User: A tyrosine sits on a strand in the site I want to bind, on the ribosomal protein L7Ae-like RNA K-turn-binding protein from Oceanotoga.

Target: MNEDKILTLIGFSSRANKFAFGKEGLRSYISKPRKHKLVVIASDASKNTLKDLMNKCSHYGIKYVLLESKNKLDLAKAVGKIEVSAVGIEDESIIKGIIDLVNGGDN

Starting minibinder, 80 residues: QALAILYARVRRLLELFGVDADEFFRRHRRFFELLRRKRVSVTFLGANGNAVFIFRTADGTIRLPLREDDESSEAYRRLQ

Modelled complex:
Amino acid sequence: MNEDKILTLIGFSSRANKFAFGKEGLRSYISKPRKHKLVVIASDASKNTLKDLMNKCSHYGIKYVLLESKNKLDLAKAVGKIEVSAVGIEDESIIKGIIDLVNGGDN
Amino acid sequence: QALAILYARVRRLLELFGVDADEFFRRHRRFFELLRRKRVSVTFLGANGNAVFIFRTADGTIRLPLREDDESSEAYRRLQ
């Protein structure tokens, strides 16, 4: 339910060109100095992708969300790409909106 | 059925982090029994070196940490 809203917010960030995707894009995103970061991971991301992203995000103090039901195809459609296992969000208000939805969605 | 899918997803994540899933389910057995016949969704959130399962039901949202280093989850207490 709320994951449809999360994808909508990701789509807004994509249309504003304020997102990162792909192995190199996410590696760059994770290492850059930004105040607010969030990585959103598809429900069916591979085991290797999950371990790599979760370890790196934890090392750099970056929040991440693993989606329950929305998969790589759903993420790809939301951002107008072919295959997307995870995205890094670059818009502070969109990051806050996604975190609020994950935390209960009523703030 | 949603509960079986939920258990499988929680188990997979526990195993990714090297946490004994059978022990986790035994430790939290009463919590998972409270979920019986409820529609439940689960999201996994990592932040600040911590990781937490966020369970959503019609009755509210409950957080259960990946590693219980202390104790009873604050979210579980709020369910009561």

How do the two meet?

Expert: All structures and binding effects described here are computed predictions, with no laboratory measurement behind them. The binder's first strand pairs with the target through backbone hydrogen bonds to that tyrosine, Tyr64, and to Leu66 and Glu68. Its first helix lies against target Lys47, Leu50 and Met54, and its sheet covers target Val102.

User: What happens on changing binder leucine 45 to arginine and alanine 47 to isoleucine?

Expert: The mutant ranks far worse. In the parent sequence, these first-strand residues rest on target Val102 and Lys63, respectively. Added charge or bulk may disturb the pairing, but the mutant cannot be placed reliably on the target, so the cause is uncertain.

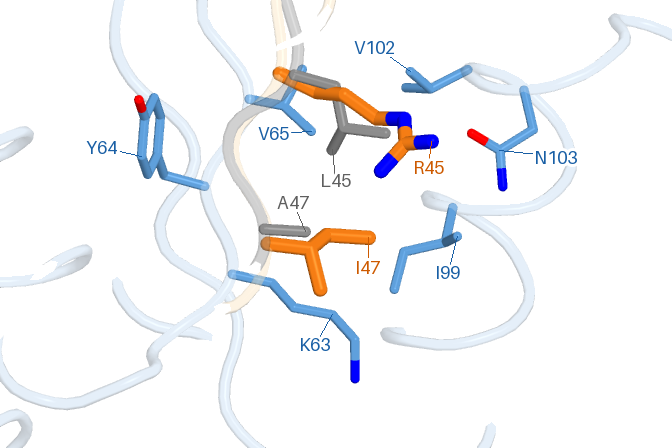
Leucine 45 to arginine and alanine 47 to isoleucine near target Lys63 and Val102, with old side chains gray, new ones orange and target residues blue. Here and below, any dashes link polar atoms that lie close in one sampled model; only those that persist from model to model count as bonds in the text.

User: What about arginine 9 to leucine, in the first helix?

Expert: It ranks worse, so the parent sequence stays. Arginine lies against target Glu68 and hydrogen-bonds to the backbone of Leu67. Leucine's side chain cannot make that bond and finds no lasting contact in this background, which probably explains the drop.

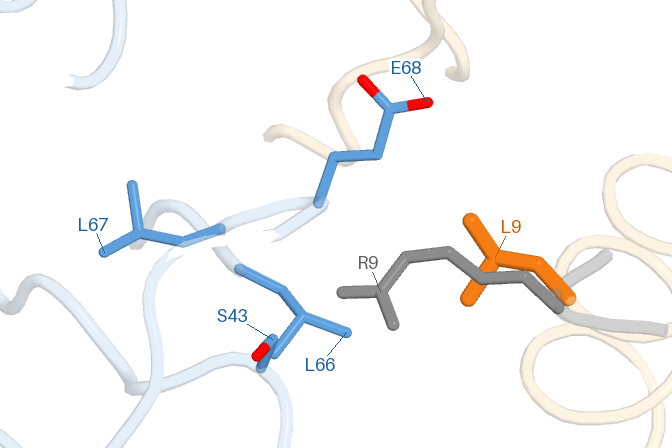
Arginine 9 to leucine, beside target Leu67 and Glu68.

User: And leucine 13 to valine, a turn further along?

Expert: This mutant ranks better and becomes the parent sequence. Leucine presses on target Leu66, whereas valine only grazes it. Meanwhile, binder Arg9 gains a salt bridge with target Glu68, and binder Arg12 a hydrogen bond to the backbone of target Ser43. The shorter side chain may let the helix settle more favorably.

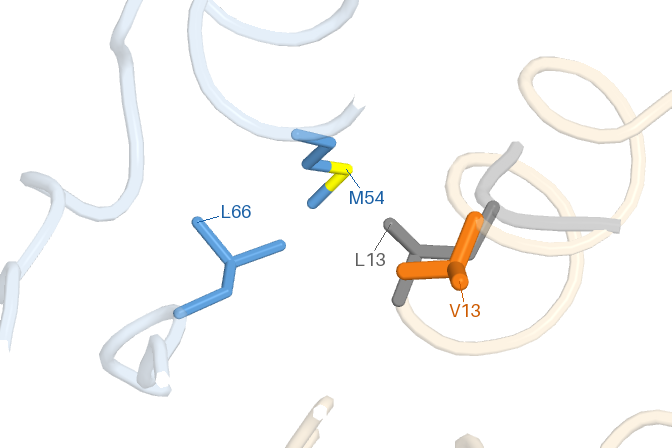
Leucine 13 to valine, with target Met54 and Leu66.

User: How does arginine 9 to leucine fare with threonine 43 to isoleucine?

Expert: The pair ranks worse. Leu9 touches target Glu68 but gives up arginine's salt bridge and backbone hydrogen bond there. On the first strand, Ile43 keeps threonine's contact with target Val102 and adds Val65 and Leu67. Either change could be responsible, despite the wider nonpolar contact.

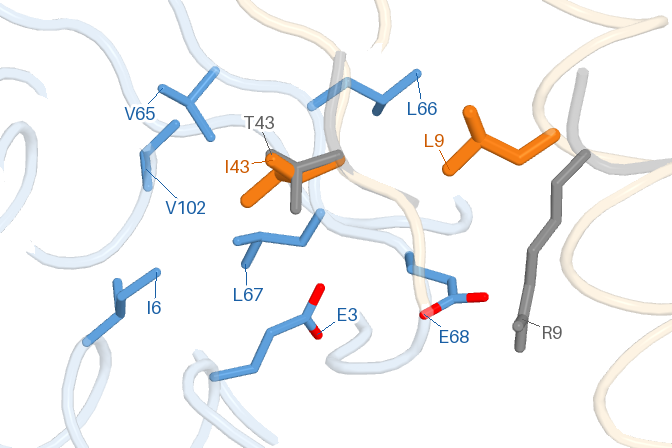
Arginine 9 to leucine and threonine 43 to isoleucine, with target Val65, Leu67, Glu68 and Val102.

User: What about isoleucine 54 to glutamine with arginine 63 to glutamine?

Expert: That ranks worse than the parent sequence. On the second strand, Gln54 trades packing against target Val102 for a hydrogen bond to its backbone. On the third, Gln63 loses arginine's hydrogen bonds to target Asn103. Binder Arg9 and Val42 also lose hydrogen bonds to target Glu68, so the new bond appears to be poor compensation.

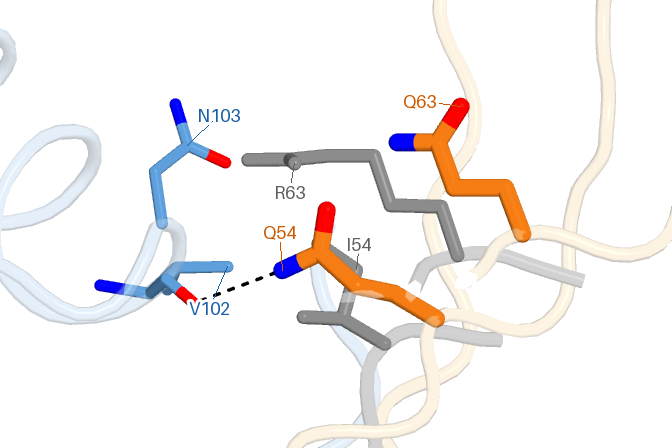
Isoleucine 54 to glutamine and arginine 63 to glutamine, near target Val102 and Asn103.

User: And arginine 9 to leucine with isoleucine 54 to valine?

Expert: Together they rank better, and both are carried forward. Leu9 lies on target Glu68 without arginine's polar bonds, and the smaller Val54 still meets target Val102. Binder Ile5 and Val42 now also rest against Glu68, and binder Thr43 reaches target Val65. Since the earlier Leu9 mutants rank worse, valine may allow a fit that suits leucine, but it is not tested alone.

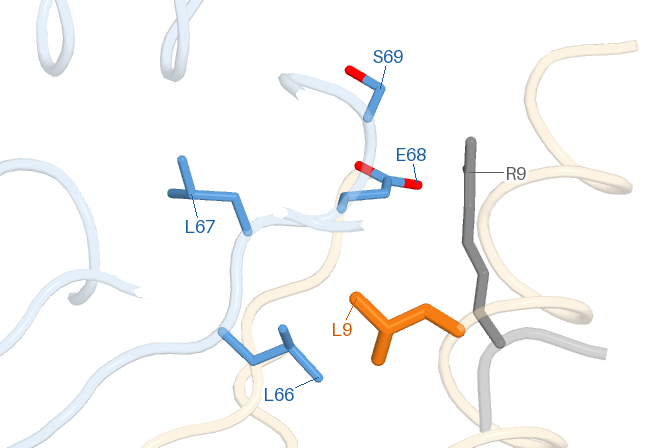
Arginine 9 to leucine, near target Leu66, Leu67 and Glu68.

User: What do leucine 16 to isoleucine and serine 41 to tyrosine do?

Expert: They make the design rank far worse. From the first helix, Leu16 spans target Lys47, Leu50, Lys51 and Met54, while isoleucine, which branches nearer the backbone, keeps only Leu50 and Lys51. On the first strand, Ser41 just brushes target Glu68, whereas tyrosine contacts it, Met1 and Glu3, hydrogen-bonding to Glu3. Lost helix packing or the ring's bulk may outweigh those gains.

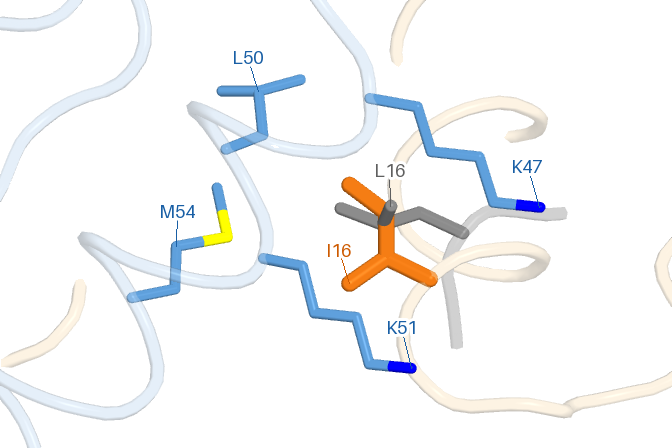
Leucine 16 to isoleucine, with target Lys47, Leu50, Lys51 and Met54.

User: How about arginine 12 to leucine with arginine 56 to isoleucine?

Expert: The mutant ranks worse. Binder Arg12 hydrogen-bonds to the backbone of target Ser43 and Ala45; leucine instead leans on Lys47 and Leu50. On the second strand, Ile56 keeps target Gly104 but loses arginine's packing and backbone hydrogen bond at Val102. Nonpolar contact seems a poor substitute at one or both positions.

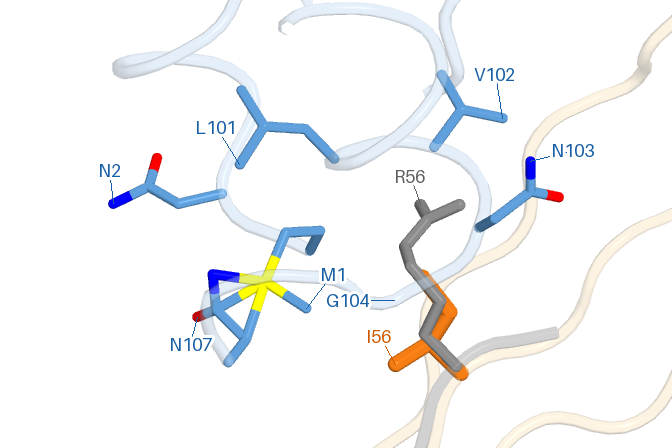
Arginine 56 to isoleucine, near target Val102 and Gly104.

User: And arginine 12 to glutamate with valine 13 to isoleucine?

Expert: This one ranks far worse. Glu12 touches target Lys47, abandoning Ser43, Asp44 and Ala45. Glutamate cannot donate arginine's hydrogen bonds and may be repelled by Asp44. Ile13 restores fuller contact with target Leu66, perhaps undoing the benefit of a small residue, and binder Ile5 leaves target Glu68.

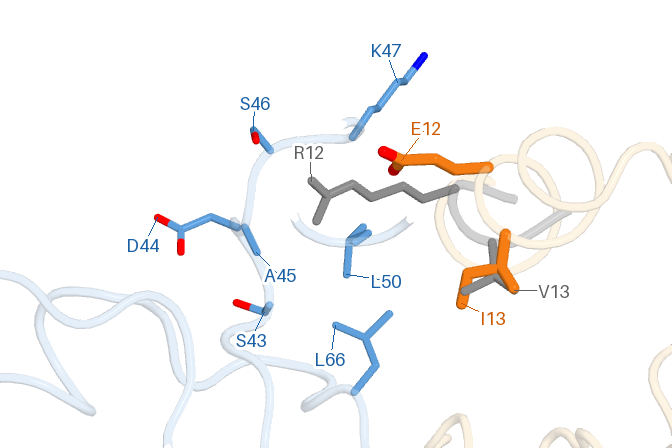
Arginine 12 to glutamate and valine 13 to isoleucine, with target Ser43, Asp44, Ala45, Lys47 and Leu66.

User: What follows from alanine 51 to leucine and arginine 63 to methionine?

Expert: The result ranks far worse, with no dependable bound arrangement to explain why. In the parent sequence, second-strand Ala51 skims target Tyr64 and Arg63 hydrogen-bonds to target Asn103. Leucine might crowd the tyrosine, and methionine lacks arginine's donor groups.

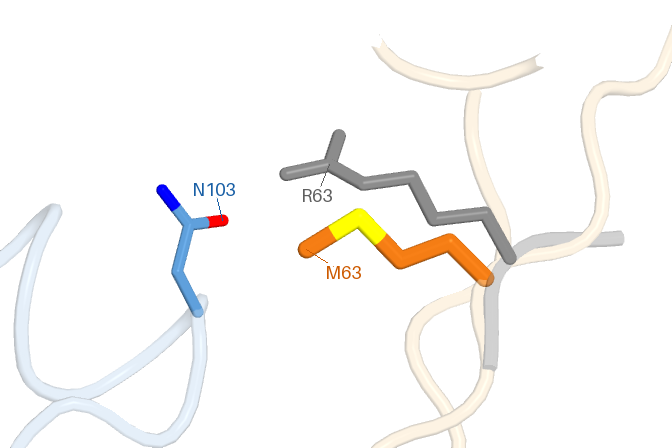
Arginine 63 to methionine, beside target Asn103.

User: What does threonine 43 to isoleucine do alone?

Expert: It ranks worse. Threonine contacts target Val65 and Val102, and isoleucine adds Met1, Leu66 and Leu67. These contacts do not explain the drop, but they show that touching more of the target need not improve predicted binding.

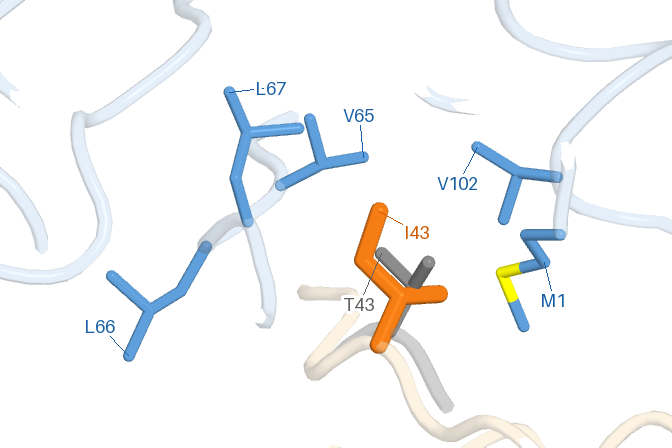
Threonine 43 to isoleucine, among target Met1, Val65, Leu66, Leu67 and Val102.

User: And glutamine 1 to serine with glycine 46 to phenylalanine?

Expert: The mutant ranks better, and both changes enter the parent sequence. Binder position 1 has no persistent target contact either way. On the first strand, Phe46 keeps glycine's backbone hydrogen bond with target Tyr64 and lays its ring against Ser58, Gly61, Ile62 and Tyr64. Binder Leu45 also picks up target Val65. Covering surface that glycine leaves bare is the likely benefit, though the changes are not separated.

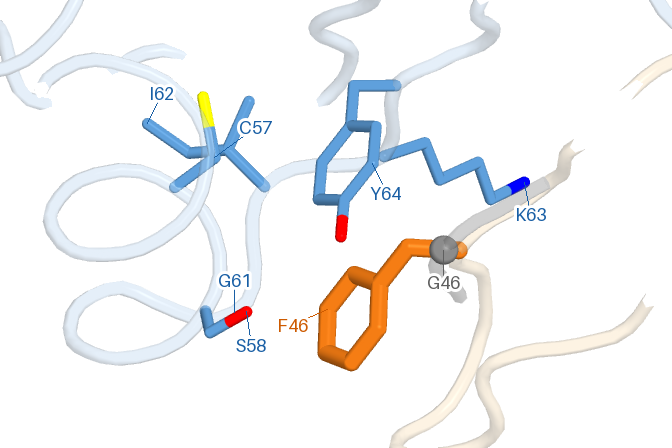
Glycine 46 to phenylalanine, with target Ser58, Gly61, Ile62 and Tyr64.

User: What about threonine 43 to isoleucine with serine 73 to glutamate?

Expert: That combination ranks far worse. Ile43 meets target Val65 and Val102 as threonine does, and position 73, in the binder's third helix, stays off the interface. Elsewhere, binder Leu16 loses target Lys51 and binder Arg56 loses target Val102, suggesting a shifted fit that cannot be assigned to either change.

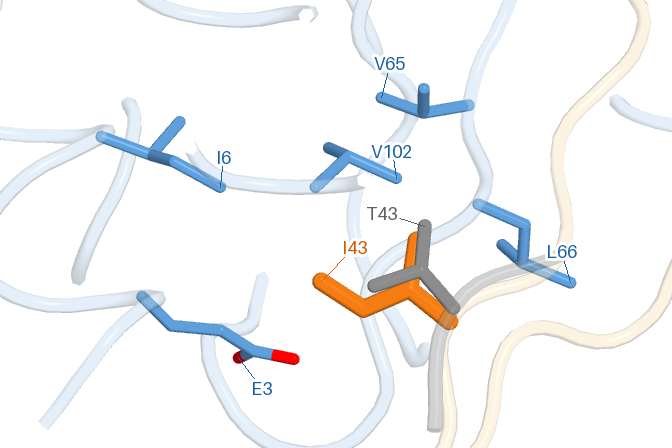
Threonine 43 to isoleucine, near target Val65 and Val102.

User: How do arginine 37 to glycine and arginine 63 to lysine fare?

Expert: The mutant ranks about the same and is not kept. Position 37, in the binder's second helix, has no stable target contact before or after. Lys63 hydrogen-bonds to target Asn103, as arginine does.

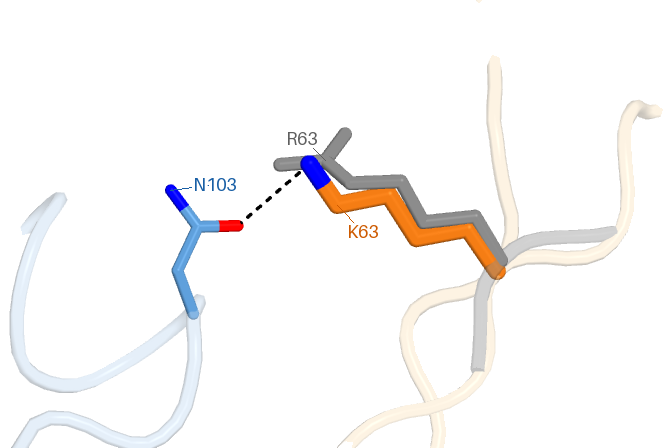
Arginine 63 to lysine, beside target Asn103.

User: And arginine 63 to lysine by itself?

Expert: It ranks roughly level with the parent sequence, which stays. The hydrogen bond to target Asn103 persists, so one long, positive donor seems able to replace the other.

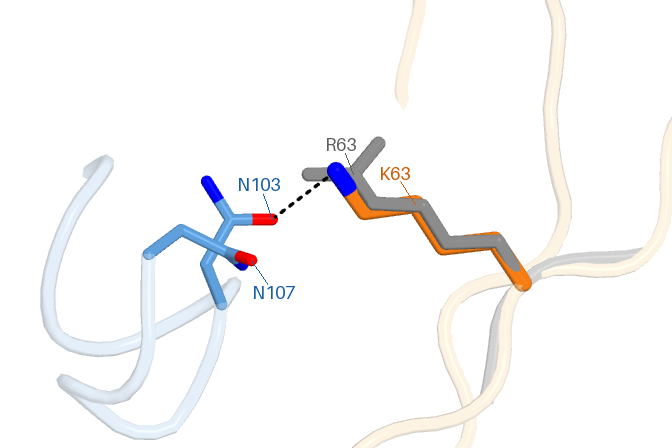
Arginine 63 to lysine, with target Asn103 and Asn107.

User: What about phenylalanine 44 to valine with leucine 45 to phenylalanine?

Expert: This mutant ranks far worse. Val44 keeps the backbone pairing with target Leu66 and packs against it, but loses the ring's contacts with Met54 and Tyr64. Phe45 extends from target Val65 to Lys63, Ile99 and Val102. Neighboring strand residues point to opposite faces, so the new ring probably cannot fill the space the old one leaves.

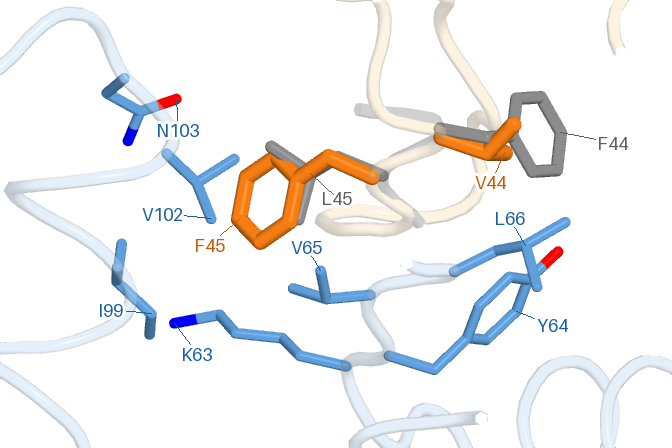
Phenylalanine 44 to valine and leucine 45 to phenylalanine, with target Tyr64, Val65, Leu66, Ile99 and Val102.

User: And threonine 43 to serine with arginine 63 to glutamate?

Expert: The ranking is essentially unchanged, and neither is adopted. Ser43 has only glancing contact with target Val65, Leu66 and Val102, and Glu63 loses the hydrogen bond to target Asn103. Binder Leu45 moves from target Val65 to Val102. Neither threonine's packing nor that bond appears essential here.

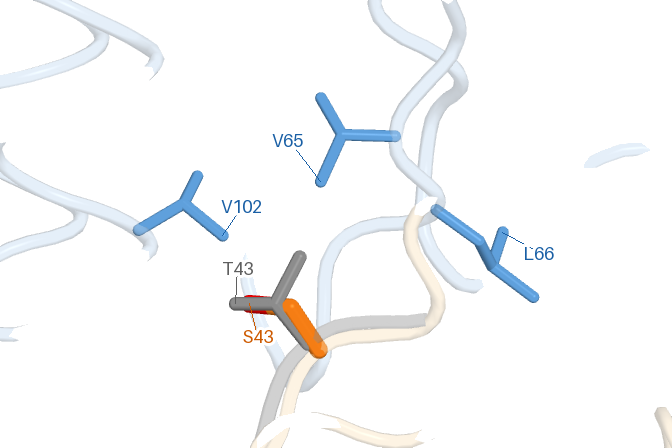
Threonine 43 to serine, near target Val65, Leu66 and Val102.

User: Which design is best overall?

Expert: It combines glutamine 1 to serine, arginine 9 to leucine, leucine 13 to valine, glycine 46 to phenylalanine and isoleucine 54 to valine. It ranks far better than the start, and its interface is predicted with confidence.

Final sequence: SALAILYALVRRVLELFGVDADEFFRRHRRFFELLRRKRVSVTFLFANGNAVFVFRTADGTIRLPLREDDESSEAYRRLQ

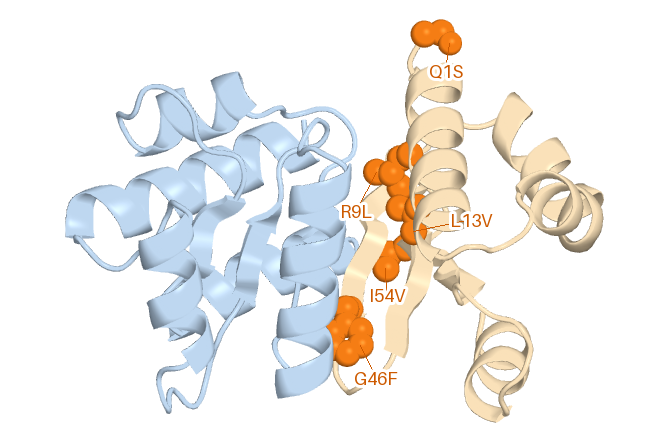
The final complex, with the target pale blue, the binder pale orange and side chains that differ from the start as orange spheres.

User: So what does this target want from a binder?

Expert: The predictions favor a strand paired along target Tyr64 to Glu68, with aromatic rings at binder positions 44 and 46 against Tyr64. In the first helix, they favor a small valine at 13, leucine at 16 across target Lys47 to Met54, and arginine at 12 donating hydrogen bonds to the target backbone. Around target Val102, they favor a compact nonpolar residue at binder position 54, arginine at 56, and threonine or perhaps serine at 43. Binder Leu9 is favored only in the company of Val54, while position 63 accepts lysine as readily as arginine.

They disfavor isoleucine at binder position 43. With less certainty, because the changes come in pairs, they also disfavor removing the ring at 44, placing glutamate at 12 or isoleucine at 16, and enlarging positions 41, 45, 47 or 51.